Editing a minibinder against a peptidase M15A domain protein

The target is Peptidase M15A C-terminal domain-containing protein.

Target sequence: MSNLWNRGFSRKEFACKCGCGYSTVDAELLEVLVTLKEHFNGATVKIASGCRCEEHNKKVGGRPRKPGERYSGSKHLWGVAADIQVSGVAPSKVADYLEKTYPNKYGIGRYDTFTHIDIESSAPRRW

Starting binder sequence: MTMEELRRFVRERIEEFKKTGNTDILFDLFDVAPDFFEELPEEDKEGQKEVKELMKEVDSYLS

Every structure and binding outcome here is a computed prediction, not a laboratory measurement.

The starting binder has no reliable placement on the target. Do Asp31Gln, Asp35Trp and Asp59Arg together strengthen, weaken or preserve its binding? They weaken it, by this estimate. This candidate cannot be placed either, so no contacts explain the result.

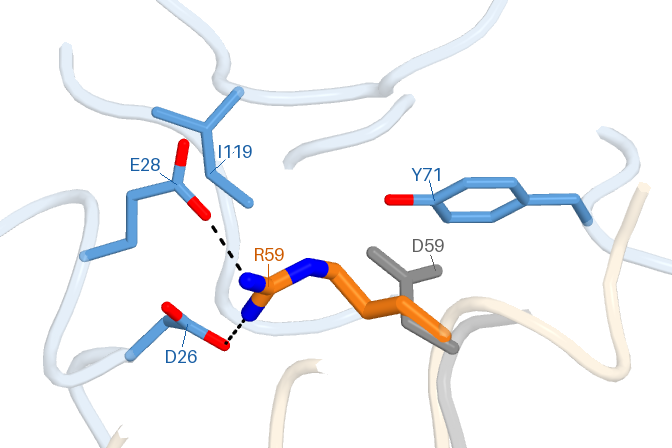
Asp59Arg near target Asp26, Glu28, Tyr71 and Ile119, with the old binder overlaid on the new pose (old side chain gray, new orange, target residues blue). These views use one predicted model apiece and draw its polar contacts as dashes; some don't hold up in repeat predictions, and the text doesn't count them.

If Glu12Ser, Phe30Leu and Ser63Gln go into that same unplaced binder, is the complex more or less stable? Far more stable, as modelled, and this becomes the current lead. Leu30 rests against target Tyr111 and Phe114, its backbone hydrogen bonding to Tyr111 and Trp127. Gln63 meets target Thr113, while Ser12 makes no lasting contact. Leucine may fit the aromatic patch better, but no edit is isolated.

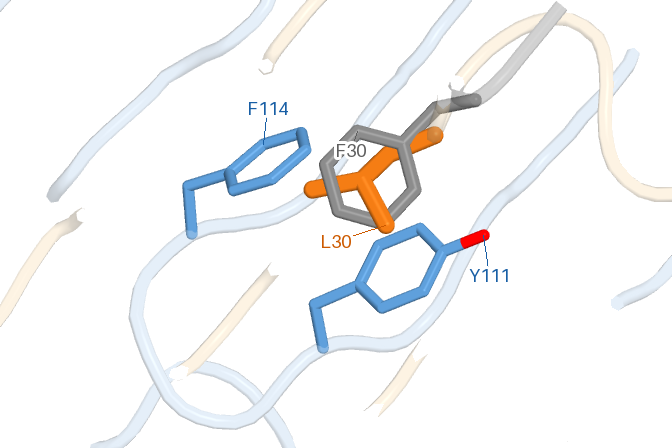
Phe30Leu beside target Tyr111 and Phe114, with the old binder overlaid on the new pose.

Binder Ile25 touches target Val60, and Leu62 touches target Thr113 and Phe114. Do Ile25Glu and Leu62Val push affinity up or down? Sharply down, in the prediction. No dependable binding arrangement remains. Adding charge at one hydrophobic contact or shortening the other could be responsible.

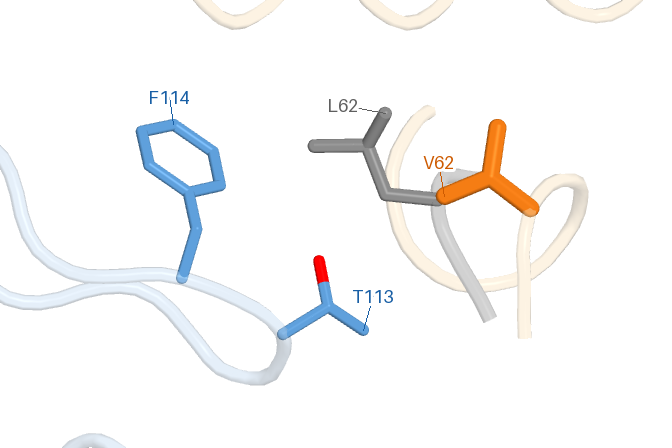
Leu62Val with target Thr113 and Phe114.

Binder Pro34 lies against target Arg125 and Trp127, while binder Phe37 has no consistent partner. Which binds more strongly, the current lead or a candidate with Pro34Ala and Phe37Trp? The candidate is predicted stronger and becomes the current lead. Both new residues contact target Trp127. The binder shifts, losing hydrogen bonds from Arg13, Thr23 and Asp24, while its Asp31 gains a salt bridge to target Arg52 and a hydrogen bond to Ser74. Removing proline may steady the second helix, and tryptophan may add aromatic packing.

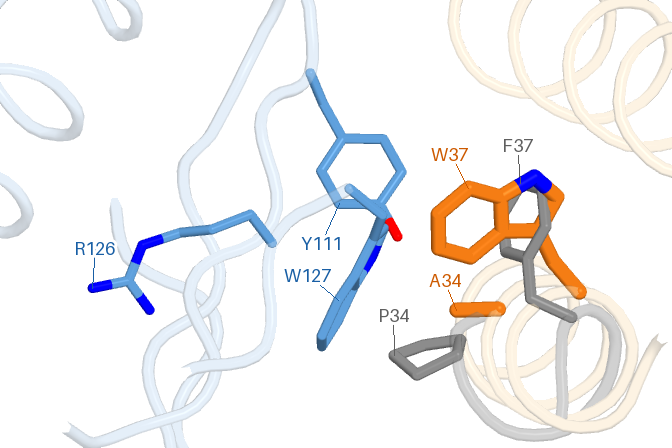
Pro34Ala and Phe37Trp near target Tyr111, Arg126 and Trp127, with the old binder overlaid on the new pose.

Asp59, in the binder's third helix, touches target Tyr111 and hydrogen bonds to Thr113 and the Asp112 backbone, despite that aspartate's like charge. What happens with Asp59Lys? Predicted binding deteriorates greatly. The binder loses its defined position, suggesting that those hydrogen bonds matter more than relieving repulsion.

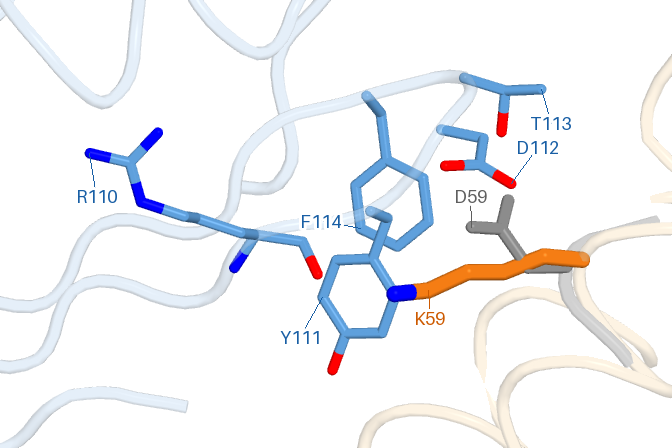
Asp59Lys overlaid on the earlier pose, near target Tyr111, Asp112 and Thr113.

Binder Asp24 sits against target Lys17. Is Asp24Leu affinity-enhancing, affinity-reducing or neutral? Strongly affinity-reducing, as computed. Leucine keeps the contact, and binder Asp28 gains a hydrogen bond to target His56. The contacts do not explain the drop, though an acid may suit the nearby lysine better.

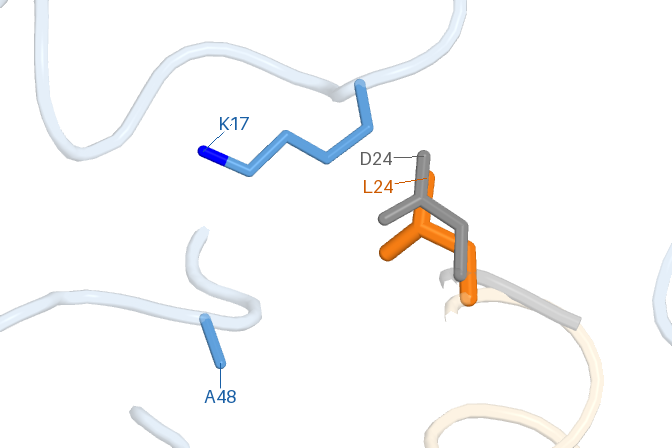
Asp24Leu with target Lys17 and Ala48.

Binder Val32 touches target Gly61, while binder Asp35 rests on target Arg63, which binder Phe36 only grazes. Do Val32Met, Asp35Glu and Phe36Gly strengthen, weaken or preserve binding? They roughly preserve it, by this estimate, and are not kept. Met32 and Gly36 retain the old contacts, and Glu35 hydrogen bonds to target Ser74 and the Arg63 backbone. Binder Asp31 loses its own Ser74 bond, so gains and losses may cancel.

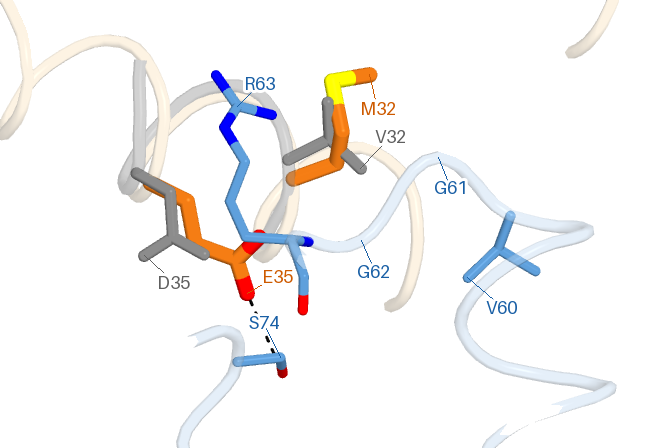
Asp35Glu and Val32Met with target Gly61, Arg63 and Ser74.

Binder Phe27 nestles against target Ala48 and Phe114. Would Phe27Met make the complex more or less stable? Less stable, as modelled. Methionine reaches both partners, but the binder's third helix loses contacts with target Asp112 and Thr113. A rigid ring may seat the binder better than a flexible chain.

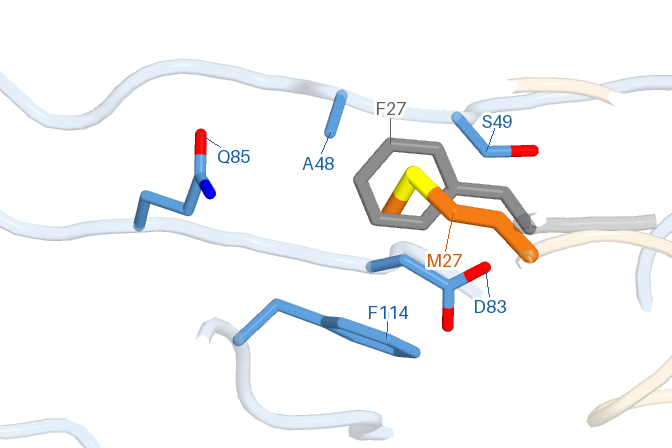
Phe27Met with target Ala48, Gln85 and Phe114.

Binder Phe36 only brushes target Arg63. Does Phe36Gln push affinity up or down? Far down, in the prediction. Glutamine hydrogen bonds to that arginine, while binder Asp31 trades its bond with target Ser74 for one with His76 and approaches the negative Asp83. Repulsion may contribute; ring loss alone seems insufficient, since glycine is tolerated here alongside other edits.

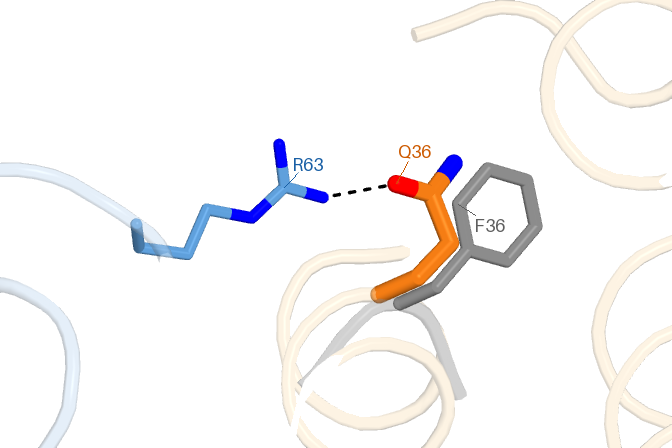
Phe36Gln beside target Arg63.

Binder Val32 meets Gly61 in a target loop. Which binds more strongly, Val32Leu or the current lead? The current lead, by prediction. Leucine contacts target Arg63 instead, and despite new hydrogen bonds elsewhere, binder Asp31, Glu38 and Glu39 lose contacts. Shape may matter more than size, since methionine keeps the glycine contact in an earlier candidate.

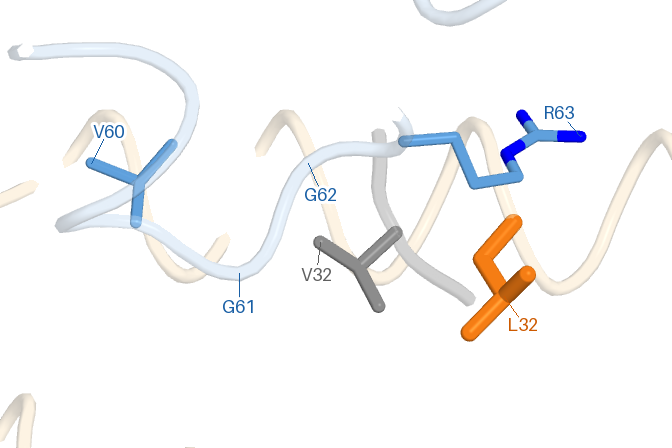
Val32Leu with target Val60, Gly61, Gly62 and Arg63.

Binder Asp35 contacts target Arg63, and binder Leu62 contacts target Thr113 and Phe114. What happens with Asp35Tyr and Leu62Arg? Binding is expected to deteriorate severely. No reliable arrangement emerges. Either the bulky ring or the new positive charge could be disruptive.

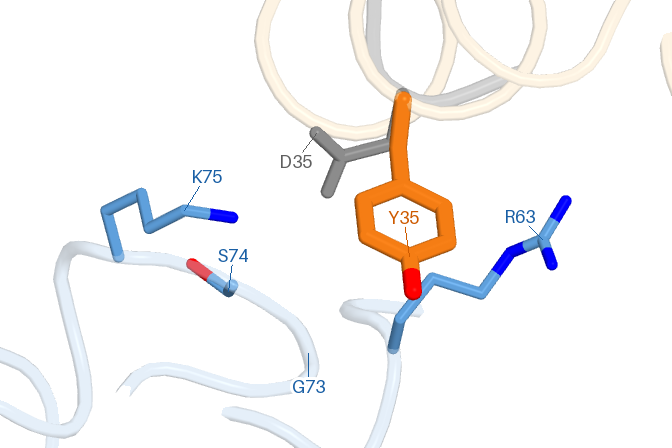
Asp35Tyr with target Arg63, Gly73, Ser74 and Lys75.

Binder Glu38 forms a salt bridge with target Arg125 and leans on Trp127. Is Glu38Leu affinity-enhancing, affinity-reducing or neutral? Affinity-enhancing, as computed, and this candidate becomes the current lead. Leucine gives up the salt bridge but stays against the tryptophan, whose broad ring probably favors a nonpolar neighbor.

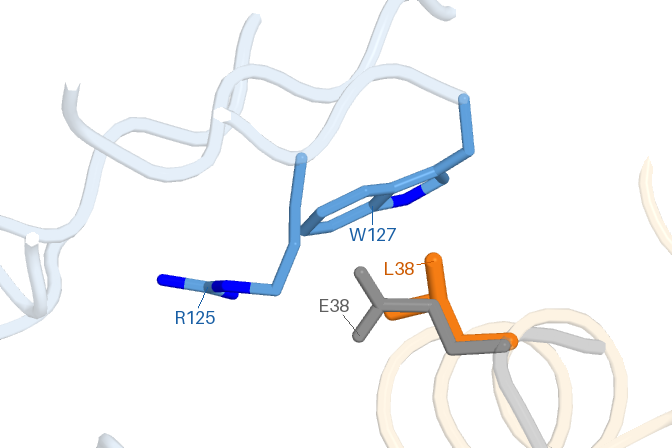
Glu38Leu beside target Arg125 and Trp127.

Binder Asp59 hydrogen bonds to the target loop at Asp112 and Thr113. Does Asp59His strengthen, weaken or preserve binding? It weakens it greatly, by this estimate. Histidine still bonds to Thr113 but loses the Asp112 backbone bond, and binder Asp31 nears target Asp83. As with lysine, a compact carboxylate seems hard to replace here.

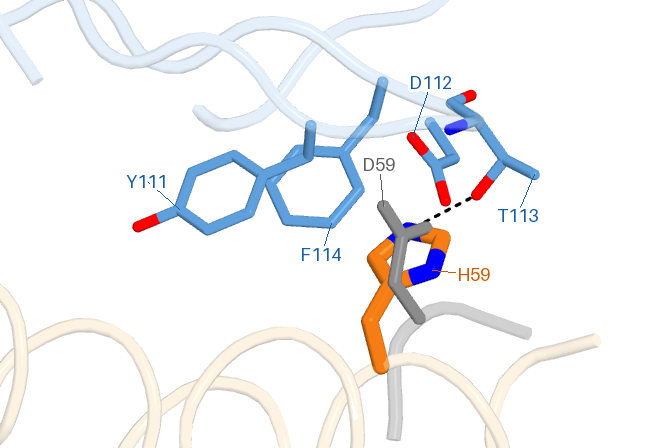
Asp59His with target Tyr111, Asp112, Thr113 and Phe114.

Binder Leu30 lies against target Tyr111 and Phe114. Would Leu30Tyr make the complex more or less stable? Much less stable, as modelled. Tyrosine keeps both partners and some polar contacts appear, but packing on target His76 and Gly61 is lost. A ring may be too bulky here, consistent with the starting design's phenylalanine.

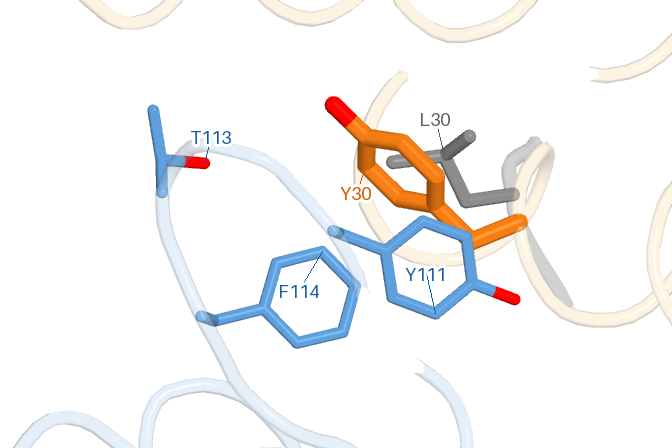
Leu30Tyr with target Tyr111, Thr113 and Phe114.

Binder Asp31 and Glu39 form salt bridges with target Arg52 and Arg63 respectively, and binder Leu62 touches target Thr113 and Phe114. Do Asp31Ala, Glu39Gln and Leu62Gly push affinity up or down? Steeply down, in the prediction. The binder's placement becomes uncertain. Lost charge pairing, lost packing and glycine's tendency to loosen helices may all contribute.

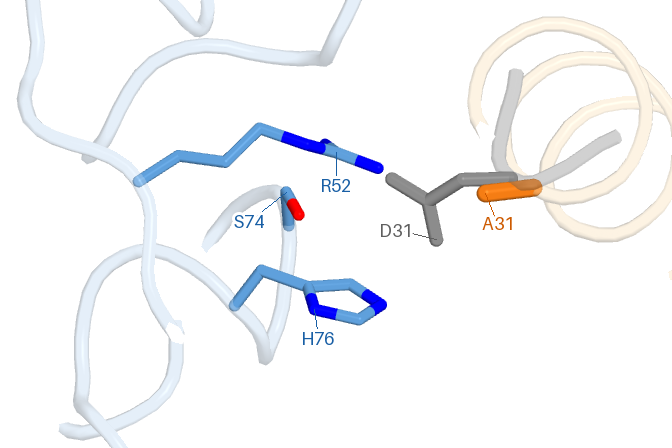
Asp31Ala with target Arg52, Ser74 and His76.

Binder Phe27 contacts target Ala48 and Phe114. Which binds more strongly, Phe27Trp or the current lead? The current lead, by a wide predicted margin. Tryptophan keeps both partners, so the contacts offer no clear explanation. With methionine also falling short, the site may prefer phenylalanine's particular size and shape.

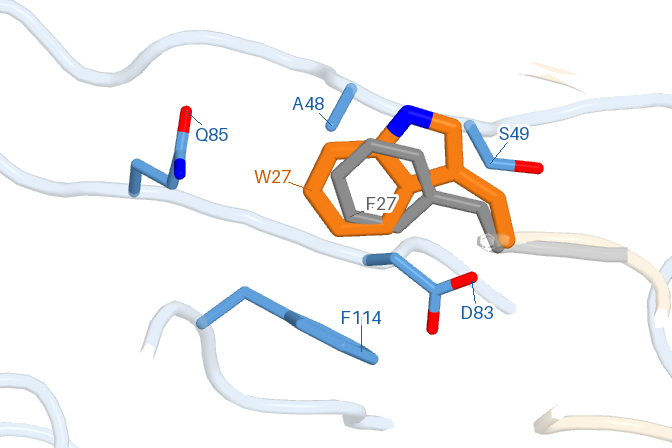
Phe27Trp with target Ala48, Gln85 and Phe114.

Binder Asp28 forms a salt bridge with target Arg52 and touches Val60. What happens with Asp28Phe? Predicted binding deteriorates sharply. The ring spreads across target Val60, Gly61 and Gly62, but the salt bridge goes, and binder Asp31 and Val32 lose contacts. New packing and hydrogen bonds elsewhere apparently cannot compensate.

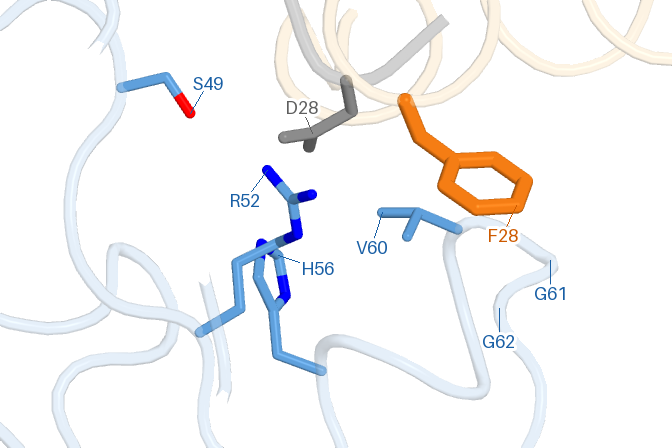
Asp28Phe with target Arg52, Val60, Gly61 and Gly62.

Binder Lys56 forms a salt bridge with target Asp112, and binder Leu62 rests on target Thr113 and Phe114. Are Lys56Arg and Leu62Gln together affinity-enhancing, affinity-reducing or neutral? About neutral, as computed, and they are not kept. Arginine scarcely reaches Asp112, while glutamine hydrogen bonds to Thr113, perhaps offsetting that loss.

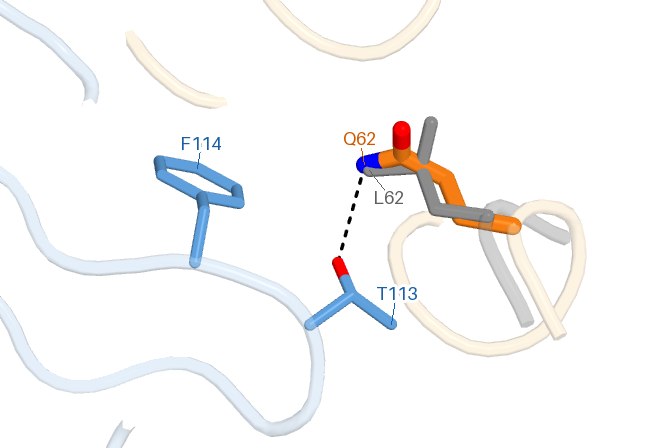
Leu62Gln beside target Thr113 and Phe114.

The best design overall carries Glu12Ser, Phe30Leu, Pro34Ala, Phe37Trp, Glu38Leu and Ser63Gln. It has a confidently modelled interface and is predicted to bind far better than the starting binder.

Final sequence: MTMEELRRFVRSRIEEFKKTGNTDILFDLLDVAADFWLELPEEDKEGQKEVKELMKEVDSYLQ

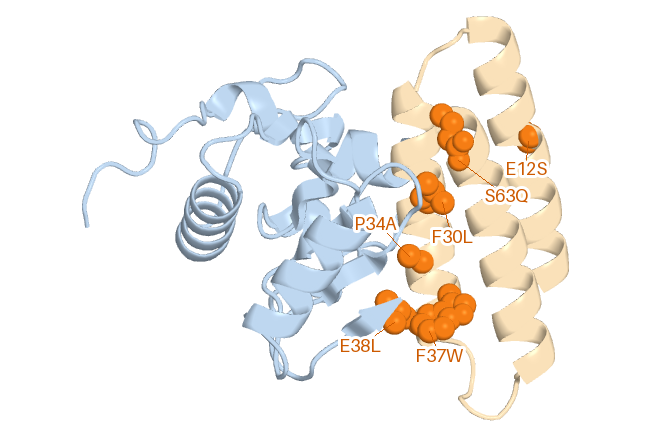
The final complex, with the target pale blue, the binder pale orange and side chains that differ from the start as orange spheres.

What does this target want from a binder? The predictions favor closely fitted nonpolar side chains along the second helix: Phe27 against target Ala48 and Phe114, Leu30 against target Tyr111 and Phe114, and Ala34, Trp37 and Leu38 around target Trp127. They also favor short acids: Asp24 near target Lys17, Asp28 at target Arg52, and Asp59 bonding from the third helix to target Asp112 and Thr113. Binder Asp31 and Glu39 add salt bridges, though neither is tested alone.

The predictions argue against larger rings at binder positions 27 and 30, hydrophobic replacements at 24 and 28, and lysine or histidine at 59. Methionine at 27, leucine at 32 and glutamine at 36 are also disfavored, the last despite gaining a hydrogen bond to the target.